# A helical minibinder at the active site of a phosphohistidine phosphatase

A tryptophan stands out from a loop of the target, a phosphohistidine phosphatase from Bacteroidota, next to a pocket of histidines and arginines. The starting binder has 84 residues. Its first and third helices meet that tryptophan, its second reaches the acidic rim, and its tail trails across the neighboring surface. All structures and binding changes here come from computer prediction rather than laboratory measurement.

Target: MVASNKTKQLFIIRHAKSSWDSPTIKDFDRPLNNRGLNDAPEMGRRLFERKINPDFIIASEANRAKTTAMLIAKEINFPIEKINFSKETYHSSVREMIKLINQIDNEYSTVFLFGHNPTFTELAEYLCDDAYGTLPTCGIVGIELTVDSWQYVSASCGKEIYFDYPKKG

Starting binder: NVDEAADIAQRIHDSLAANESAAELRELLRAMRAERRARGGGGTSLADIVSRFLISLLQDYLSMLRDLAGDDSEDDDDYFHHHQ

Co-folded model of the target and the binder:
Amino acid sequence: MVASNKTKQLFIIRHAKSSWDSPTIKDFDRPLNNRGLNDAPEMGRRLFERKINPDFIIASEANRAKTTAMLIAKEINFPIEKINFSKETYHSSVREMIKLINQIDNEYSTVFLFGHNPTFTELAEYLCDDAYGTLPTCGIVGIELTVDSWQYVSASCGKEIYFDYPKKG
Amino acid sequence: NVDEAADIAQRIHDSLAANESAAELRELLRAMRAERRARGGGGTSLADIVSRFLISLLQDYLSMLRDLAGDDSEDDDDYFHHHQ
């Protein structure tokens, strides 16, 4: 099998704004609010216009992250049935996220990863060796990784190539 | 485990939201974030997992309060490094 020689790109996407309307709902099940339902498709449209297309998507199973991933996937014409939903992206540590990233098949060159702060902010800082403050809701950090295989993704191996969030543009 | 940590963090968050002002929550959140950065991020202990959930809950909650107040600023105070 011919191994992919393309550069690896990882887009880290924090879920859109969530609802606080129901005080009894568990965190895992908390849905997007109206702002989040509008922001996620808008960010998807921006990705589509910029020709940013993944060949693999990993998303947290938590309602707000799952819904964000599905809304963005719709706008970029990525089949929602191909989204890889994972419990490992639900508030895991940076180390656990790196282990998940190291398992990505090398045939994939551009991967979207949907999840939660603080881990996703910390992951971006870990890969880019930079300070991001806090990644905003539905914020997107695109990272070009200076490795030829996902198994070698580690500290400071990336450079930010894209950053966007609902209010930025 | 993750479910237990989420339940603990939710109970702490609910108590804080009921008893503390937005300003007090922002100060607490700032202190918690600084502590995590000083430690170098996440571990796998129950306390570490609870910390991750609680920070997430507080950030989401304060973002909602900001929207209700009509504040046009986005969710965070520290975006300056993304534009260097």

Each variant is compared with the reference, the best design up to that point. Swaps always refer to binder residues.

## The pocket's edge and the tail

Seemingly, the Phe53 to Val variant has higher predicted affinity than the starting design. In helix 3, phenylalanine rests against the target's Tyr90 and His91, while valine keeps only His91. A smaller side chain may let the helix settle differently, and the binder's Thr44 now meets target Glu96, although its Tyr79 leaves Pro136. This variant becomes the reference.

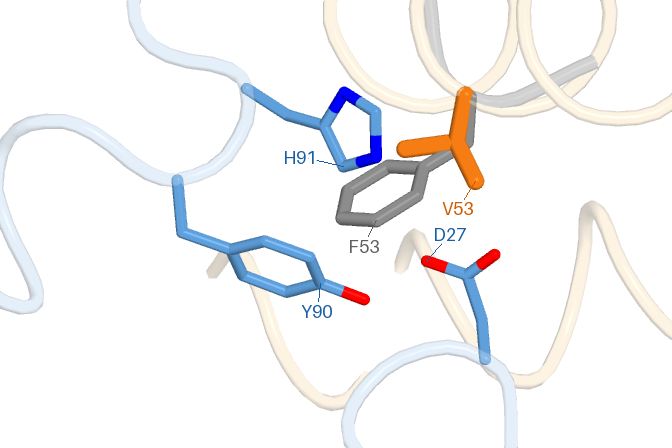
Phe53 to Val near Asp27, Tyr90 and His91, with the old side chain gray, the new one orange and target residues blue. Each close-up shows one of several predicted models, with close polar atoms joined by dashes; the discussion ignores those that don't recur across predictions.

Put simply, Tyr79 to Asn leaves the binder sticking about as tightly in the prediction. This tail tyrosine only grazes target Gly133. Asparagine lies against Pro136 and forms a backbone hydrogen bond with Thr134, which needs no particular side chain. The reference stands.

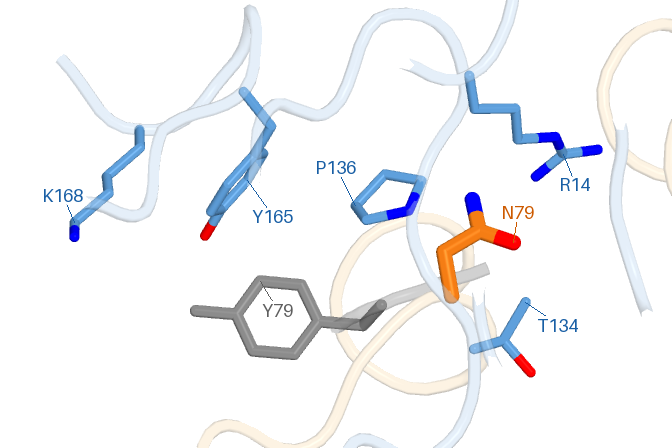
Tyr79 to Asn, with target Thr134, Pro136 and Tyr165.

## Helix 3 and its neighbors

My guess from the model is that Ser56 to Thr greatly weakens binding. Serine sits in helix 3 at the pocket's mouth, lightly touching target Arg64, His91, Asn117 and Pro118. The variant cannot be placed reliably and is dropped. Threonine branches close to the backbone, which may be awkward here.

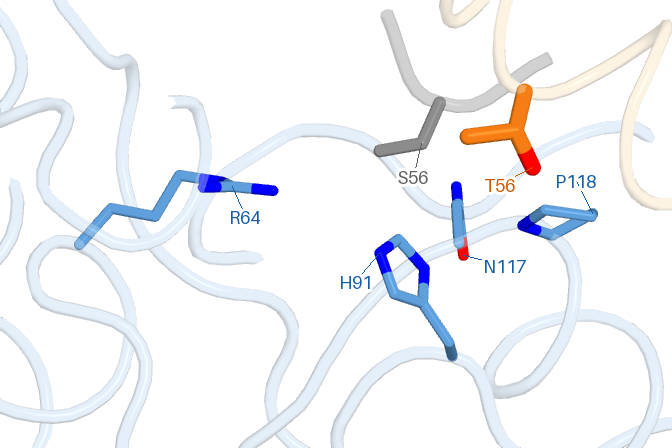
Ser56 to Thr, with target Arg64, His91, Asn117 and Pro118.

After Thr44 to Asn, Leu57 to Val and Asp77 to Ser, predicted binding is reduced. Loop residue Asn44 hydrogen-bonds to target Glu96, Val57 keeps Trp20 but no longer reaches Asp27, and Ser77 loses a faint touch on Thr134. The binder's Asp7 gains a salt bridge to Lys26. Shortening the leucine could be the cost, but the swaps cannot be separated, and none is kept.

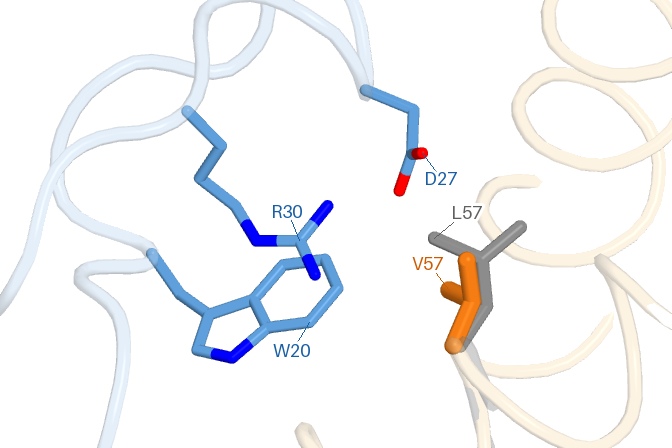
Leu57 to Val, with target Trp20, Asp27 and Arg30.

The variant with Gln10 to Tyr, Arg37 to Leu and Ser56 to Tyr appears to have far lower predicted affinity. The original residues make only light contacts: Gln10 around target Trp20 and Asp27, Arg37 with Tyr132 and Gly133, and Ser56 at the pocket. No dependable complex emerges, so the reference stays. Tyrosine may crowd the pocket, though either other swap could contribute.

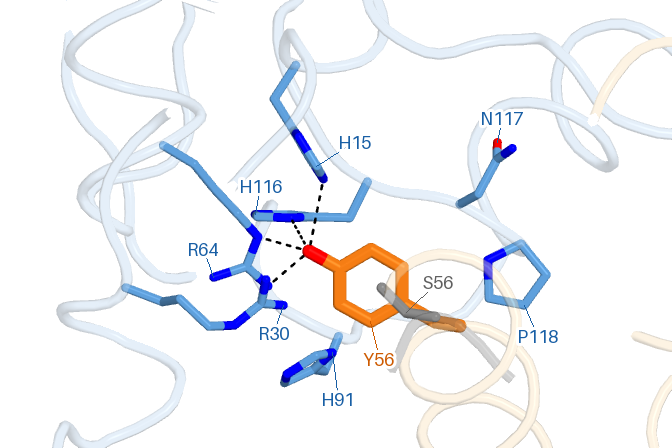
Ser56 to Tyr, with target His15, Arg64, His91 and His116.

In short, Asp60 to Glu, Met64 to Leu and Asp67 to Glu make the modelled binder hold far less tightly. In the reference, Asp60 pairs with target Arg14, Arg30 and Arg64, Met64 leans on Trp20, and Asp67 pairs with Lys17 and Arg35. The variant has no trustworthy placement and is discarded. Its charges are unchanged, which suggests that length and shape matter somewhere along this face of helix 3.

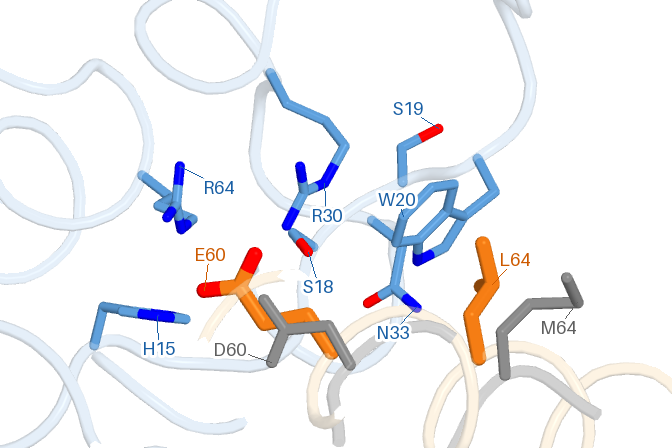
Asp60 to Glu and Met64 to Leu, laid onto the earlier design's pose near target Trp20, Arg30 and Arg64.

## The flanking surfaces

My reading of the prediction is that Phe80 to Thr leaves binding about unchanged. The tail phenylalanine covers target Tyr132, Thr134, Leu135, Val141 and Phe163, whereas threonine meets Tyr165. The binder's Tyr79 moves onto Tyr132, Glu160 and Phe163, perhaps compensating. Phe80 stays.

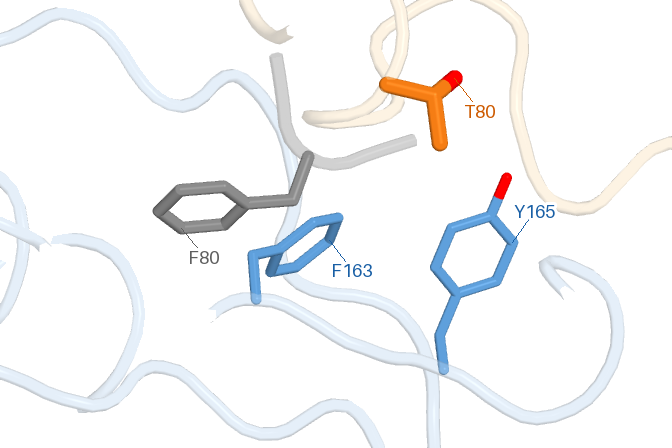
Phe80 to Thr near target Phe163 and Tyr165, with the old binder laid onto the new pose.

Computed binding after Tyr61 to Lys is, tentatively, reduced. Both side chains reach from helix 3 to target Trp20, so contact alone does not explain the loss. A broad ring probably covers tryptophan better than a flexible, charged chain. Tyr61 is retained.

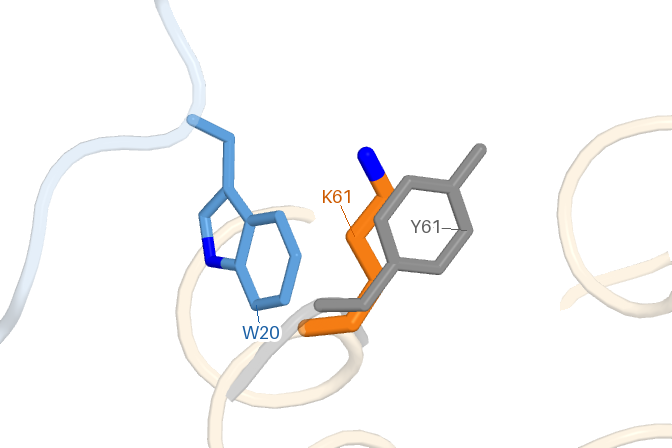
Tyr61 to Lys, with target Trp20.

The Arg37 to Lys variant seemingly has about the same predicted affinity as the reference. From helix 2, arginine just brushes target Tyr132 and Gly133, and lysine makes no lasting contact. There appears to be little to lose, and the swap is not adopted.

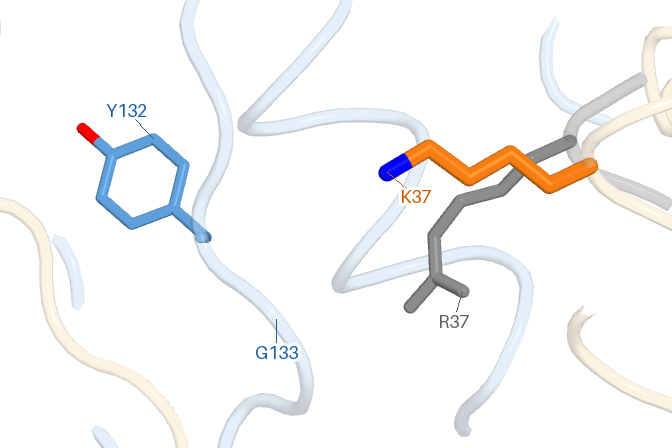
Arg37 to Lys, with target Tyr132 and Gly133.

## Across the central site

Put simply, His13 to Phe, Arg36 to Ser and Ser56 to Glu make the binder stick more tightly in the model. Phe13 keeps helix 1 against target Trp20, and Ser36 replaces a salt bridge to Glu122 with a hydrogen bond. Glu56 reaches into the pocket, pairing with Arg14 and Arg64 and hydrogen-bonding to His15, His91, His116 and the Asn117 backbone. The binder's Asp60 gives up Arg30 and Arg64, while its Gln10 picks up Arg30.

A carboxylate plausibly stands in for phosphate here, although this variant cannot assign the gain to any single swap. All three enter the reference.

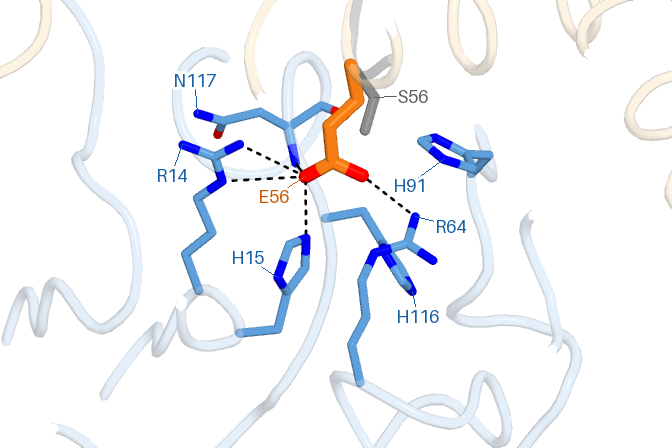
Ser56 to Glu, with target Arg14, His15, Arg64, His91, His116 and Asn117.

## The tail and helix 1

I expect Phe80 to Ser to leave binding much as it is. Phenylalanine lies over target Tyr132, Val141 and Phe163, while serine has no steady partner. Together with the threonine result, this suggests that the ring contributes little despite its contacts. The reference is unchanged.

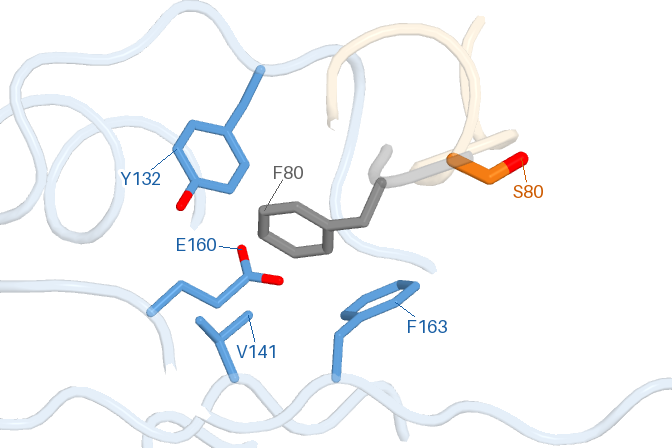
Phe80 to Ser, with target Tyr132, Val141 and Phe163.

With Asp14 to Tyr, predicted binding is essentially unchanged. This helix 1 aspartate has no regular partner, and tyrosine reaches target Pro23. Meanwhile the binder's Gln10 shifts from Arg30 toward Ile25, Lys26 and Asp27, and its Leu57 leaves Asp27. Gains and losses may cancel, and the swap is set aside.

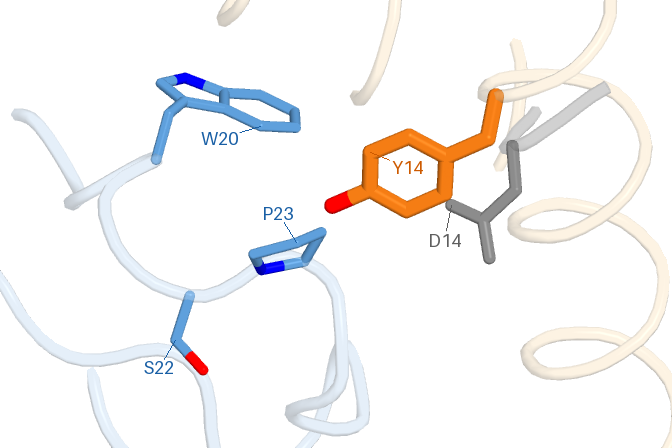
Asp14 to Tyr, with target Trp20, Ser22 and Pro23.

The Gln10 to Ile variant's computed affinity appears lower than the reference's. Glutamine hydrogen-bonds to target Arg30, whereas isoleucine sits against Asp27. Salt bridges form from the binder's Asp7 to Lys26 and Asp60 to Arg30, but a hydrocarbon side chain likely suits this charged patch poorly. Gln10 stays.

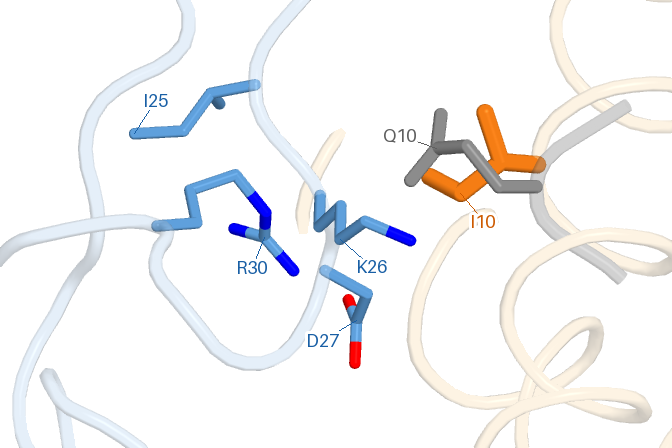
Gln10 to Ile, with target Ile25, Lys26, Asp27 and Arg30.

## The basic pocket and acidic rim

Simply put, Gln59 to Glu tightens the binder's predicted hold. In helix 3, glutamine hydrogen-bonds to target Arg14. Glutamate turns that into a salt bridge and also hydrogen-bonds to Asn117, while the binder's Arg37 releases the Gly133 backbone. The side chains are nearly the same size, so charge is the likely benefit. This becomes the reference.

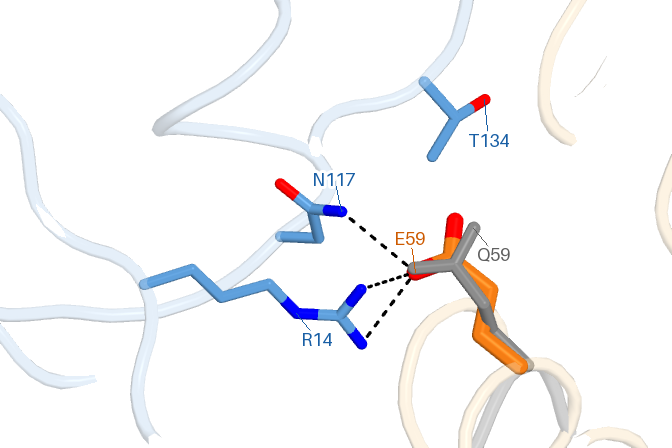
Gln59 to Glu, with target Arg14, Asn117 and Thr134.

My guess, going by the model, is that Gly41 to Glu, Asp60 to Pro and Asp77 to Tyr sharply weaken binding. Loop residue Gly41 skims target Ser93, Val94 and Glu122, Asp60 engages Arg14 and Trp20, and Asp77 grazes Gly133 and Thr134. The variant finds no convincing position and is dropped. Proline removes an acid and may kink helix 3, but its effect is not isolated.

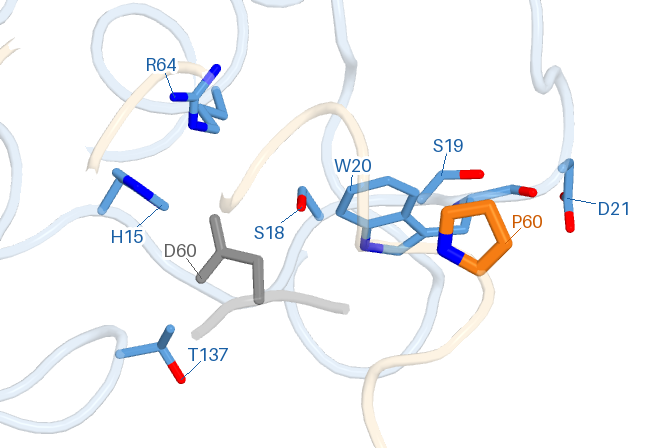
Asp60 to Pro, laid onto the earlier design's pose near target His15, Trp20 and Arg64.

Following Glu56 to His, predicted binding is greatly reduced. Histidine still touches target His15 and His91 and hydrogen-bonds to Arg64, but the salt bridges and the bonds to the histidines and Asn117 disappear. The binder's Arg52 also stops resting on His91. This single swap suggests that filling the pocket is no substitute for matching its charge. Glu56 remains.

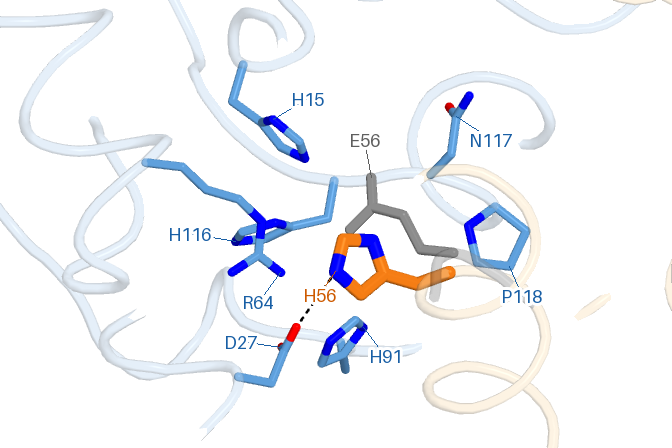
Glu56 to His, with target His15, Arg64, His91, His116 and Asn117.

Seemingly, the Ser36 to His variant has about the same modelled affinity as the reference. Both residues hydrogen-bond from helix 2 to target Glu122, and histidine also lies against Pro118. The extra contact brings no evident benefit, so Ser36 stays.

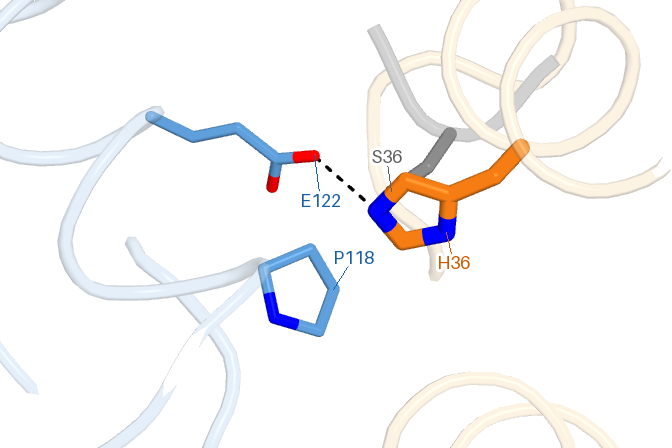
Ser36 to His, with target Pro118 and Glu122.

## What the target wants

The best design carries His13 to Phe, Arg36 to Ser, Phe53 to Val, Ser56 to Glu and Gln59 to Glu. It is predicted to bind far better than the start, with a confidently modelled interface.

Final binder: NVDEAADIAQRIFDSLAANESAAELRELLRAMRAESRARGGGGTSLADIVSRVLIELLEDYLSMLRDLAGDDSEDDDDYFHHHQ

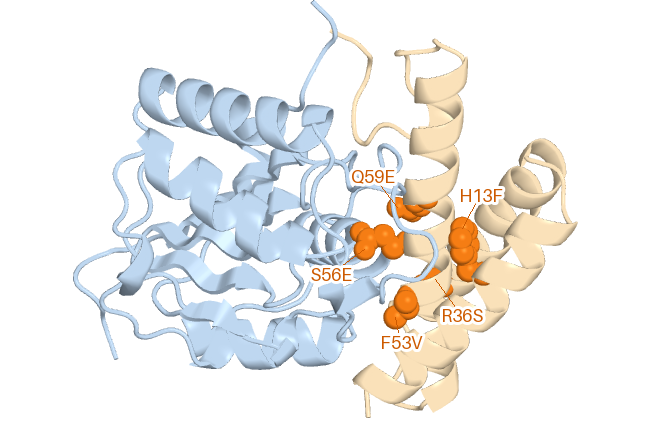
The final complex, with the target pale blue, the binder pale orange and the side chains that differ from the start as orange spheres.

The predictions favor an acidic face on helix 3. Glu56 enters the pocket formed by the target's histidines, Arg14 and Arg64, and Glu59 adds charge beside Arg14. The binder's Asp60 also meets Arg14, and its Asp67 meets Lys17 and Arg35. Both are worth preserving, though neither is swapped alone.

Around target Trp20, the favored design presents Phe13, Leu57, Tyr61 and Met64, with direct evidence for tyrosine over lysine at 61. The predictions also prefer valine to phenylalanine at binder position 53, beside target His91, and polar glutamine to isoleucine at 10, beside Arg30. Binder positions 14, 36, 37, 79 and 80 tolerate the single swaps tried, and added contacts there bring no predicted gain.

Above all, the predictions argue against threonine or histidine at position 56. Tyrosine there, proline within helix 3 and a longer acid at 60 or 67 also deserve caution, though the evidence comes only from combined swaps.